Substitutions in a nanobody against a Paenibacillus endospore appendage protein

The target is the endospore appendages core domain-containing protein from Paenibacillus.

Target sequence: MPCLCNNRGSFNDDICGTFMITAGNSLTVYAIDTSAPAIPPLPISGSVSVKASGGGHVDVTIRNSVGASIDTFTVPTGSTFTRTYGDIGFVALLNNTSSASGEYGLSLHY

Starting nanobody binder, numbered sequentially along the chain: QVQLVESGGGSVQPGESLRLSCQASGRISDLLAVAWYRQAPGKQRELVARIFDNGKTYYGDSAWGRFTISRDNTRNTVYLQMTSLNVEDTAVYYCNGIGFSPRPGRDDRSYWGRGTQVTVSS

Here is the predicted structure of the unmutated complex.
Amino acid sequence: MPCLCNNRGSFNDDICGTFMITAGNSLTVYAIDTSAPAIPPLPISGSVSVKASGGGHVDVTIRNSVGASIDTFTVPTGSTFTRTYGDIGFVALLNNTSSASGEYGLSLHY
Amino acid sequence: QVQLVESGGGSVQPGESLRLSCQASGRISDLLAVAWYRQAPGKQRELVARIFDNGKTYYGDSAWGRFTISRDNTRNTVYLQMTSLNVEDTAVYYCNGIGFSPRPGRDDRSYWGRGTQVTVSS
């Protein structure tokens, strides 16, 4: 897992954790603050890494800072997928079977 | 808050087709995913099919090649077209929706319909 959360003198944020998701439910692992800003926010780029360790595979959904869906991908059990985006506003993990567990990491760049 | 109402269930003979509908009270395009699950008596609920907000689909093993999930955003409806039905498809079919969560956290905004019965008997 890329969750060696090393932020020494960096302007990056590393967000990491473990997950267990039951059927018909989701886990939102990242969402931008939707407070009404006085000016349009700048896009936040970065990478999203998901490892599916147990149970079924995991679907990952990505929306940008204006709420538009920009990607959905499936991580098979036993795999780790990493994708990079120019504007990340929302990341959620979904399960297509009875349960799924694993780890996730986000490396965000300001 | 989203309410989901299933319809289109009924009794059919093996080999026949049936189309289920799931009507949403809010915009289904605002949901991350909409899915059909089913539960036969004495069995665990299982995923049949899911459609994501970008239109990508996923099918469970029991449905693959026979069922088609689709979405009509103008009617706020998700459909499950079932073909080549057999006795093992007899179950209550549930619509499930996963909403957009403004805060990180687990299991936010999951919505379930009351279900519609599908019976396949010779």
């Amino acid at each position: 897992m890329p969750c060696l959360c090393n932020n020494r003198g960096s302007f990056n944020d590393d967000i990491c954790g473990t997950f267990m998701i039951t059927a018909g439910n989701s886990l939102t692992v990242y969402a931008i603050d939707t407070s009404a800003p006085a000016i349009p926010p700048l896009p936040i780029s970065g990478s999203v890494s998901v490892k599916a360790s147990g149970g079924g595979h995991v679907d990952v959904t990505i929306r940008n800072s204006v709420g538009a869906s920009i990607d959905t991908f499936t991580v098979p059990t036993g795999s780790t997928f990493t994708r990079t985006y120019g504007d990340i506003g929302f990341v959620a993990l979904l399960n297509n079977t009875s349960s799924a567990s694993g780890e996730y990491g986000l490396s965000l760049h300001y | 808050q989203v309410q989901l109402v299933e319809s289109g269930g009924g009794s059919v003979q093996p080999g026949e087709s049936l189309r289920l509908s799931c009507q949403a009270s809010g915009r289904i395009s605002d949901l991350l995913a909409v899915a059909w699950y089913r539960q036969a008596p004495g069995k665990q609920r299982e995923l049949v099919a899911r459609i994501f907000d970008n239109g990508k689909t996923y099918y469970g093993d029991s449905a693959w090649g026979r069922f088609t999930i689709s979405r009509d955003n103008t009617r706020n409806t998700v459909y499950l077209q079932m073909t080549s039905l057999n006795v093992e498809d007899t179950a209550v079919y549930y619509c499930n929706g996963i909403g957009f969560s403004p805060r990180p956290g687990r299991d936010d905004r999951s919505y379930w319909g009351r279900g519609t019965q599908v019976t396949v008997s010779s």

Every structure and outcome here is a computed prediction, and none is a measurement of binding.

1. Problem: Assess whether R to S at position 50, in the binder's CDR2, damages binding relative to the starting design, which is the first template (the best design so far). Solution: It does; predicted binding suffers greatly. R50 hydrogen-bonds to target N96 and the backbone of target N95. Serine is probably too short to reach either, and the candidate cannot be placed reliably on the target.

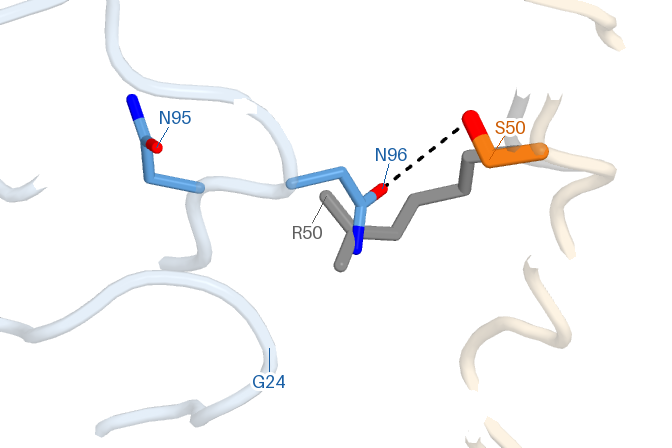
R to S at binder position 50 near target G24, N95 and N96, with the old side chain gray, the new one orange and target residues blue. Only one of the repeated predictions is pictured each time, with dashes for its possible hydrogen bonds; the text counts only contacts that most of the models share.

2. Problem: How is the thermodynamic favourability of binding affected by N to L at binder position 96, in CDR3? Solution: It is predicted to fall sharply. The binder's N96 hydrogen-bonds to the backbone of target G24. Leucine is similar in size but cannot make that bond, which may explain why no dependable binding arrangement emerges.

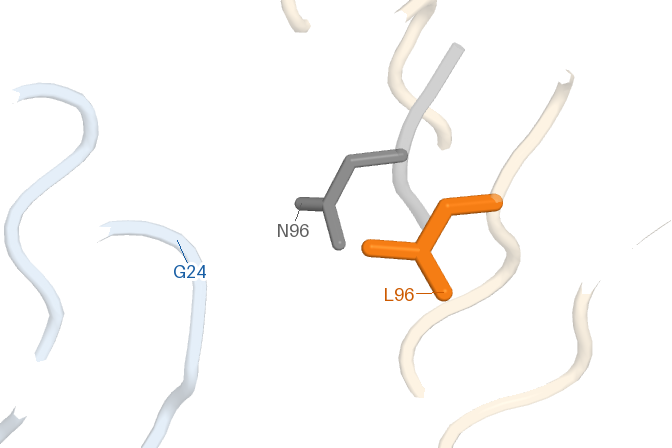
N to L at binder position 96, beside target G24.

3. Problem: I only have budget for variants that improve binding. Does F to E at position 100 with D to T at position 107, both in CDR3, qualify? Solution: It doesn't; predicted binding goes down. Binder F100 rests against target R63 and F90, while D107 only grazes target N25 and S26. The candidate's placement is uncertain. Losing the aromatic ring is a plausible cause, though the two substitutions are not separated.

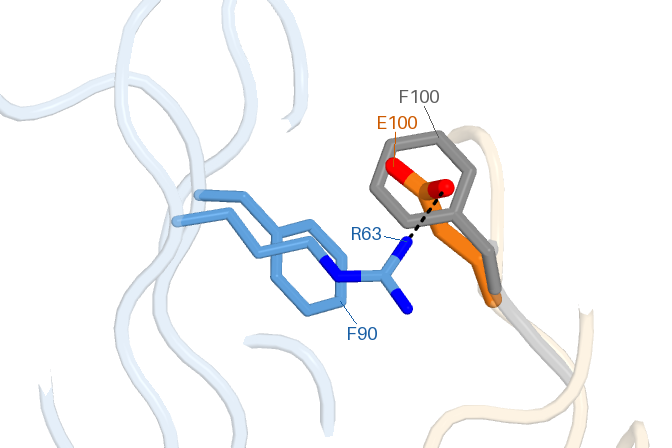
F to E at binder position 100, with target R63 and F90.

4. Problem: Is N to H at position 96 with S to N at position 110, both in the binder's CDR3, a neutral change? Solution: No, it is predicted to be highly detrimental. Both original residues hydrogen-bond to the backbone of target G24. The replacements are polar but larger, so they may fit that spot poorly. With no trustworthy model of the complex, neither can be singled out.

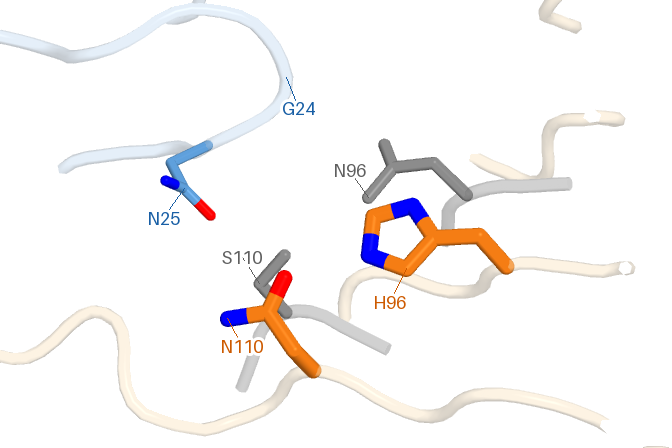
N to H at binder position 96 and S to N at position 110, near target G24 and N25.

5. Problem: True or false: with A to E at position 33, in CDR1, the binder no longer binds as well as the template. Solution: False; it is predicted to bind far better. A33 hardly reaches target L94, whereas E33 lies against target N96. Binder Y37 trades target G24 for a hydrogen bond to target N96, L32 moves from target F90 to L94, and S29 gains a backbone hydrogen bond to target R63. This resettling apparently outweighs placing E33 near the like charge of target D59. The candidate becomes the template.

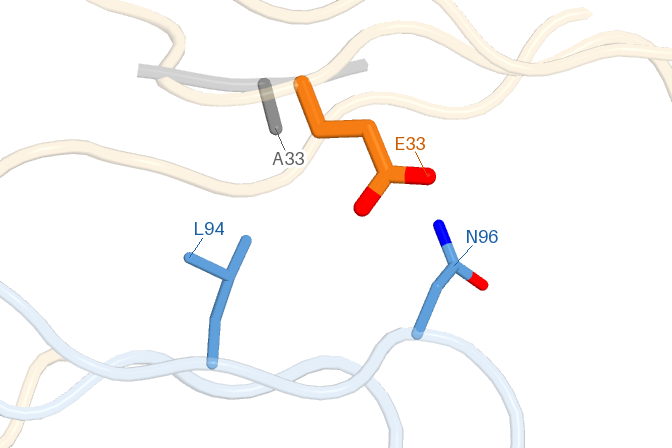
A to E at binder position 33, with target L94 and N96.

6. Problem: Does N to S at position 54 in CDR2, with P to D at position 102 in CDR3, sacrifice binding strength? Solution: No, predicted strength improves. Binder S54 keeps the hydrogen bond to target T72 and the backbone bond to target S69, while its close contact shifts from S69 to D71. P102 only brushes target A31 and F90, but D102 sits against F90. Either closer fit could contribute, and both substitutions enter the template.

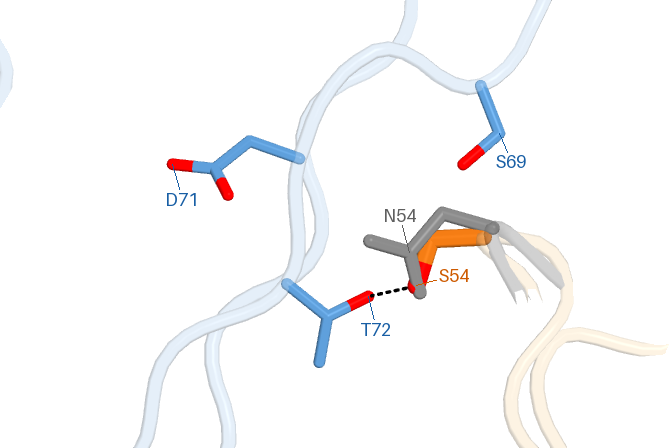
N to S at binder position 54, among target S69, D71 and T72.

7. Problem: Assess whether S to N at position 29 in CDR1, with R to E at position 106 in CDR3, damages binding. Solution: It doesn't; predicted binding is about the same. Binder position 29 keeps its backbone hydrogen bond to target R63. E106 has no lasting contact to replace the bond from R106 to target T22, and binder D107 and D108 lose backbone bonds to target N25. These bonds seem dispensable here, unless N29 compensates. The template stays.

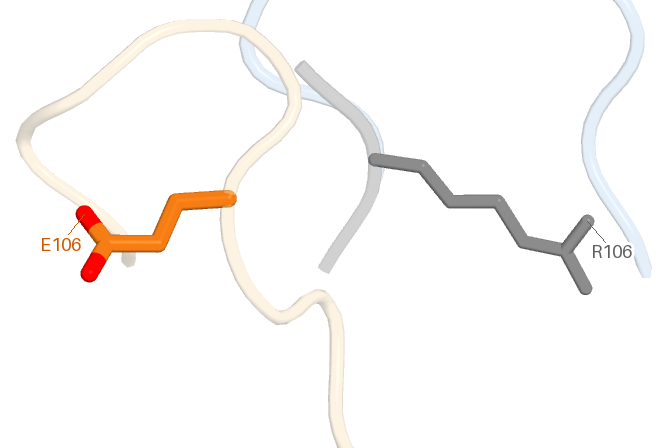
R to E at binder position 106, with the old binder laid onto the new pose and no target residue close enough to draw.

8. Problem: How is the favourability of binding affected by D to N at position 53 in CDR2, with S to A at position 110 in CDR3? Solution: It drops steeply in the prediction. Binder N53 still hydrogen-bonds to target S69 but lacks the charge for the salt bridge that D53 makes with target R63. Contacts from binder S29, D102 and D107 also disappear. Position 110 only skims target G24 before and after, so the lost salt bridge is the likelier cause, although it is not tested alone.

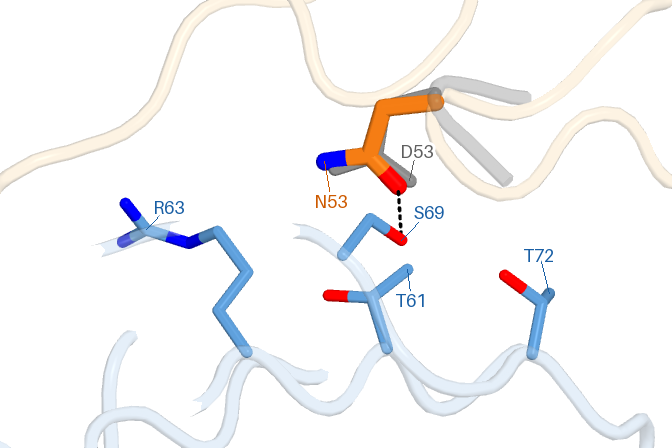
D to N at binder position 53, with target T61, R63, S69 and T72.

9. Problem: My budget covers only improved binders. Does D to V at position 107, in CDR3, qualify? Solution: It doesn't; predicted binding is essentially flat. Binder V107 preserves the backbone-to-backbone hydrogen bond with target S26, which needs no particular side chain. Positions 107 and 108 lose their bonds to target N25, at little apparent cost in this template. The substitution is not carried forward.

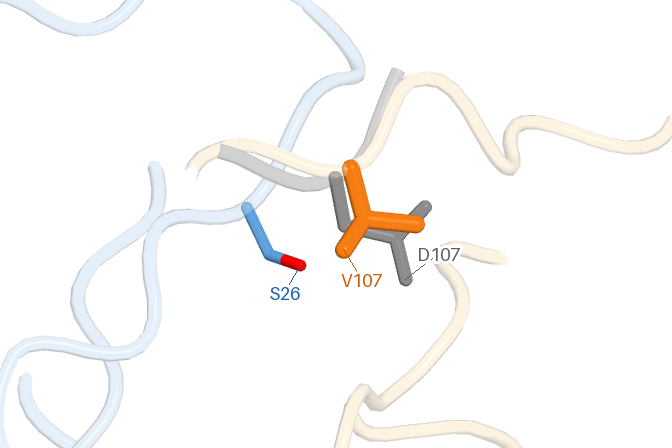
D to V at binder position 107, beside target S26.

10. Problem: Is S to T at position 54, in CDR2, neutral as far as binding goes? Solution: No, it is predicted to be very harmful. Binder S54 nestles among target S69, D71 and T72, and the threonine candidate finds no convincing position on the target. Since the larger asparagine is accommodated here, branching close to the backbone is a likelier problem than size alone.

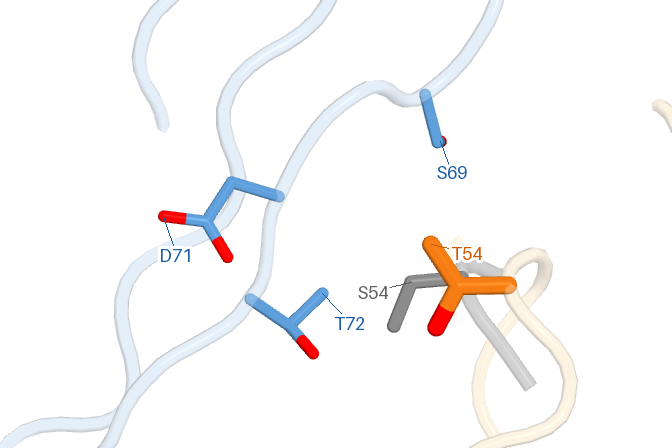
S to T at binder position 54, with target S69, D71 and T72.

11. Problem: True or false: with F to V at position 52, in CDR2, the binder holds the target less well than the template does. Solution: True, it is predicted to bind less well. Binder F52 spans target D59, T72 and L94, while valine reaches only T72. Binder Y58 also loses its hydrogen bond to target T74. New contacts from D53, S54 and S110 apparently cannot replace the broad surface of the ring.

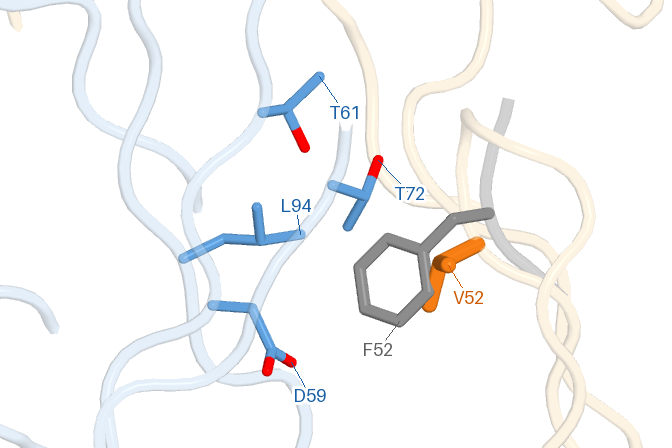
F to V at binder position 52, with target D59, T61, T72 and L94.

12. Problem: Does S to N at position 29 in CDR1, with D to S at position 108 in CDR3, sacrifice binding strength? Solution: No, modelled strength rises. Binder N29 retains the backbone bond to target R63. Positions 107 and 108 give up their bonds to target N25, leaving S108 in faint contact, while R106 gains a hydrogen bond to the backbone of target M20. The loop may sit better, but the contacts do not clearly explain the gain or assign it to either substitution. Both join the template.

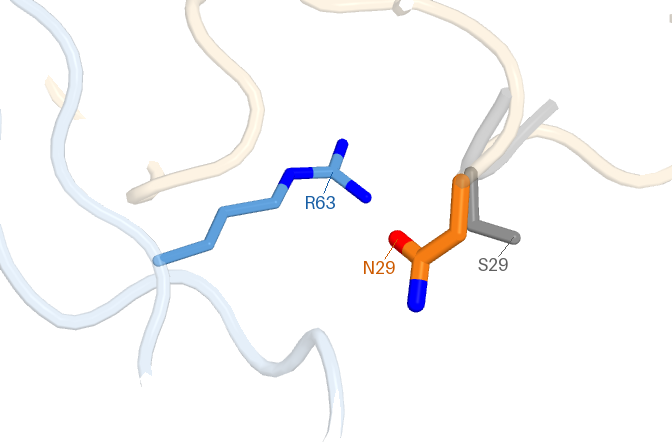
S to N at binder position 29, beside target R63.

13. Problem: Assess whether R to E at position 106 with D to V at position 107, both in CDR3, damages binding. Solution: It does; predicted binding suffers badly. In the template, R106 bonds to the backbone of target M20 and D107 pairs with the backbone of target S26. The candidate yields no reliable complex. Each substitution is tolerated on the previous template (candidates 7 and 9), so the damage may come from combining them or from a greater reliance on R106 in this one.

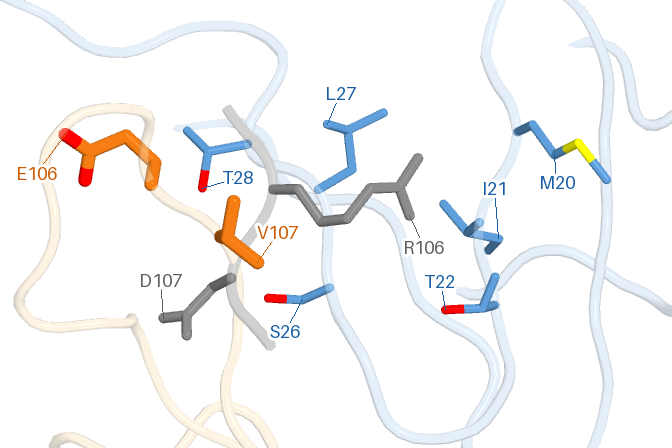
R to E at binder position 106 and D to V at position 107, laid onto the earlier design's pose near target M20, T22 and S26.

14. Problem: What happens to the favourability of binding with N to Y at position 29 in CDR1 and G to M at position 105 in CDR3? Solution: It is computed to go down a long way. Binder N29 and G105 make backbone hydrogen bonds to target R63 and T28 respectively, and neither replacement keeps a stable contact. The binder shifts, losing contacts from L32, E33 and S54 too. Either bulky side chain could be preventing the close approach that backbone bonds require.

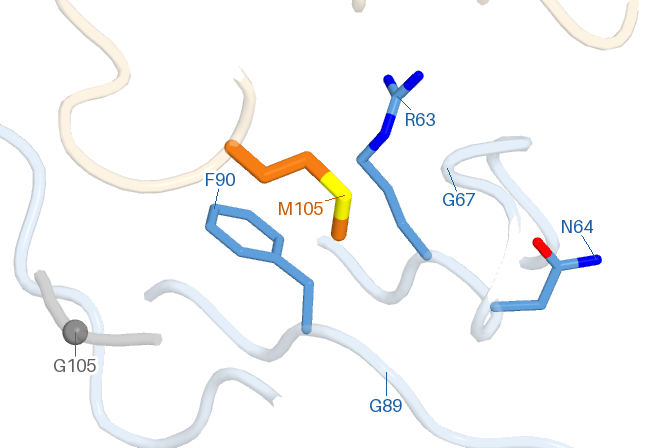
G to M at binder position 105, with the old binder laid onto the new pose near target R63, N64, G89 and F90.

15. Problem: I can only afford variants that bind better. Does S to W at position 110, in CDR3, qualify? Solution: It doesn't; predicted binding declines. Tryptophan presses against target G24, which serine scarcely meets, and binder P104 and S108 gain contacts. However, binder L32 slides from target L94 to F90, D102 leaves F90, and R106 loses target M20. The large ring seems to gain local contact by disturbing the fit elsewhere.

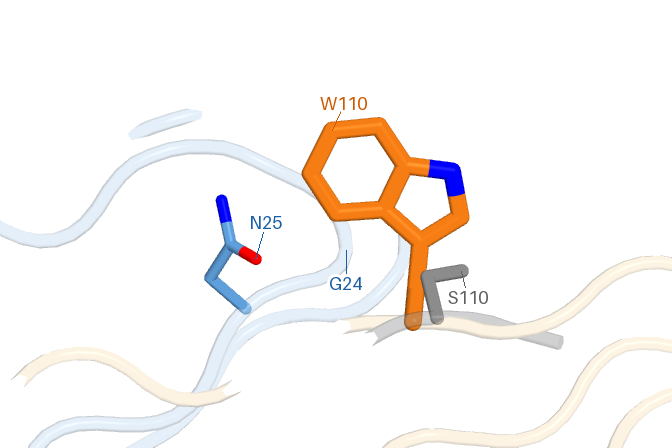
S to W at binder position 110, with target G24 and N25.

16. Problem: Is N to Q at position 29 in CDR1, with I to N at position 98 in CDR3, a neutral change? Solution: No, the predicted loss is large. Binder Q29 keeps the backbone bond to target R63. I98 fits against target G24, L94 and N96, whereas N98 touches L94 and hydrogen-bonds to the G24 backbone. Despite new hydrogen bonds elsewhere, binder L32 loses target L94 and F52 loses target T61. The site probably prefers a nonpolar residue at 98, though Q29 may share the blame.

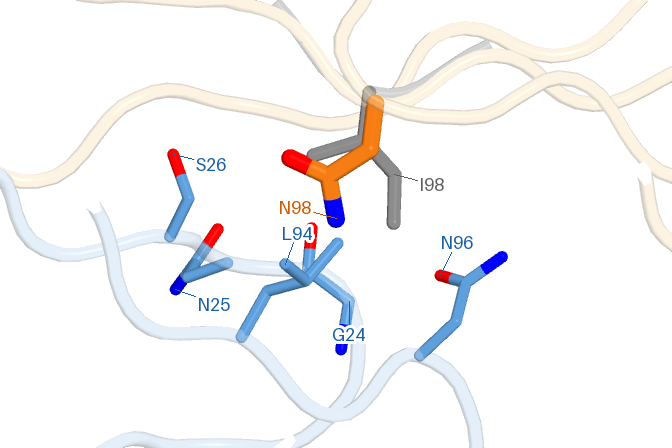
I to N at binder position 98, with target G24, N25, S26, L94 and N96.

17. Problem: True or false: with P to I at position 104 and S to N at position 108, both in CDR3, the binder falls short of the template. Solution: True, it is predicted to bind much less well. Binder P104 lies against target A31, while S108 is only just in contact with target N25. The candidate's position cannot be established. Isoleucine is nonpolar but lacks the ring that restrains the backbone, which may matter here, although N108 could also contribute.

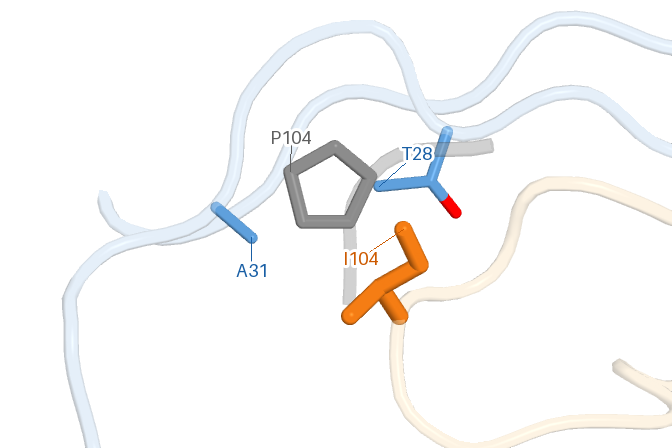
P to I at binder position 104, laid onto the earlier design's pose near target T28 and A31.

18. Problem: Does P to G at position 104, in CDR3, sacrifice binding strength? Solution: Yes, a great deal of predicted strength is sacrificed. Glycine removes the side chain that meets target A31, and again no credible complex results. Together with the isoleucine candidate, this suggests that proline shapes the loop, perhaps positioning binder G105 for its backbone bond with target T28.

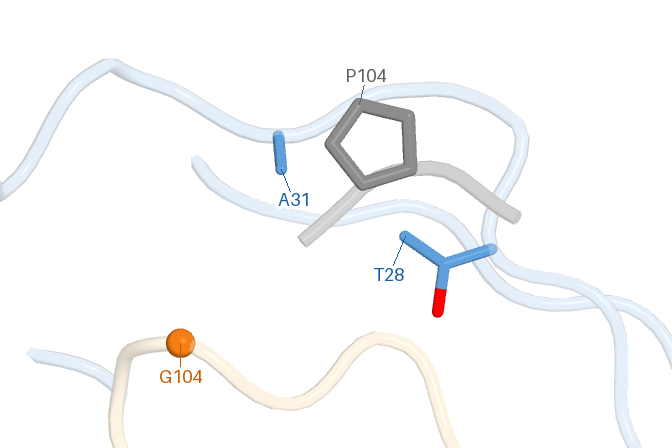
P to G at binder position 104, laid onto the earlier design's pose near target T28 and A31.

19. Problem: Assess whether F to S at position 100 with S to T at position 101, both in CDR3, damages binding. Solution: It does; modelled binding suffers heavily. Binder T101 preserves the backbone bond to target T28, but S100 touches only target F90, where F100 also covers R63. Binder L32 moves from target L94 to F90, and S54 and D102 lose contacts, while I98 and S108 gain some with target S26. As in candidate 3, losing the ring is the likely cause, but neither candidate isolates it.

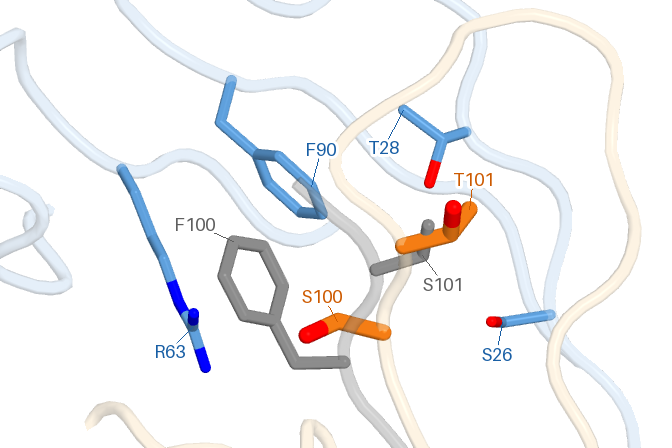
F to S at binder position 100 and S to T at position 101, with target S26, T28, R63 and F90.

The best design is candidate 12, which is predicted to bind far better than the start, with a confidently modelled interface. It carries S to N at position 29, A to E at 33, N to S at 54, P to D at 102 and D to S at 108.

Final sequence: QVQLVESGGGSVQPGESLRLSCQASGRINDLLEVAWYRQAPGKQRELVARIFDSGKTYYGDSAWGRFTISRDNTRNTVYLQMTSLNVEDTAVYYCNGIGFSDRPGRDSRSYWGRGTQVTVSS

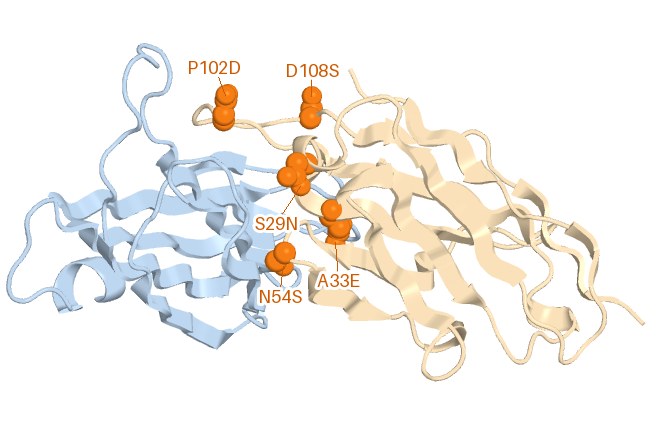
The whole final complex, with the target pale blue, the binder pale orange and side chains that differ from the start as orange spheres.

The predictions favor nonpolar side chains over the target's strands: binder F52 across target D59, T61, T72 and L94, binder L32 and I98 against target L94, and binder F100 against target R63 and F90. Around these they favor well-placed polar groups. Binder E33, the clearest single gain, joins Y37 and the binder's own N96 in hydrogen-bonding to target N96. Binder R50 and D53 form salt bridges with target D59 and R63 respectively, and a small, unbranched S54 fits beside target S69, D71 and T72. In CDR3 they favor keeping P104 and G105, in a loop that makes backbone hydrogen bonds with target S26 and T28.

The predictions weigh against shrinking binder positions 50, 52 or 100, removing the charge at 53, branching at 54, making 98 polar, replacing the asparagine at 96 or the proline at 104, and adding bulk at 105 or 110. The evidence for 53, 98, 100 and 105 comes only from paired substitutions. Positions 106 and 107 look more forgiving on one template, but changing both on the final one is strongly disfavored.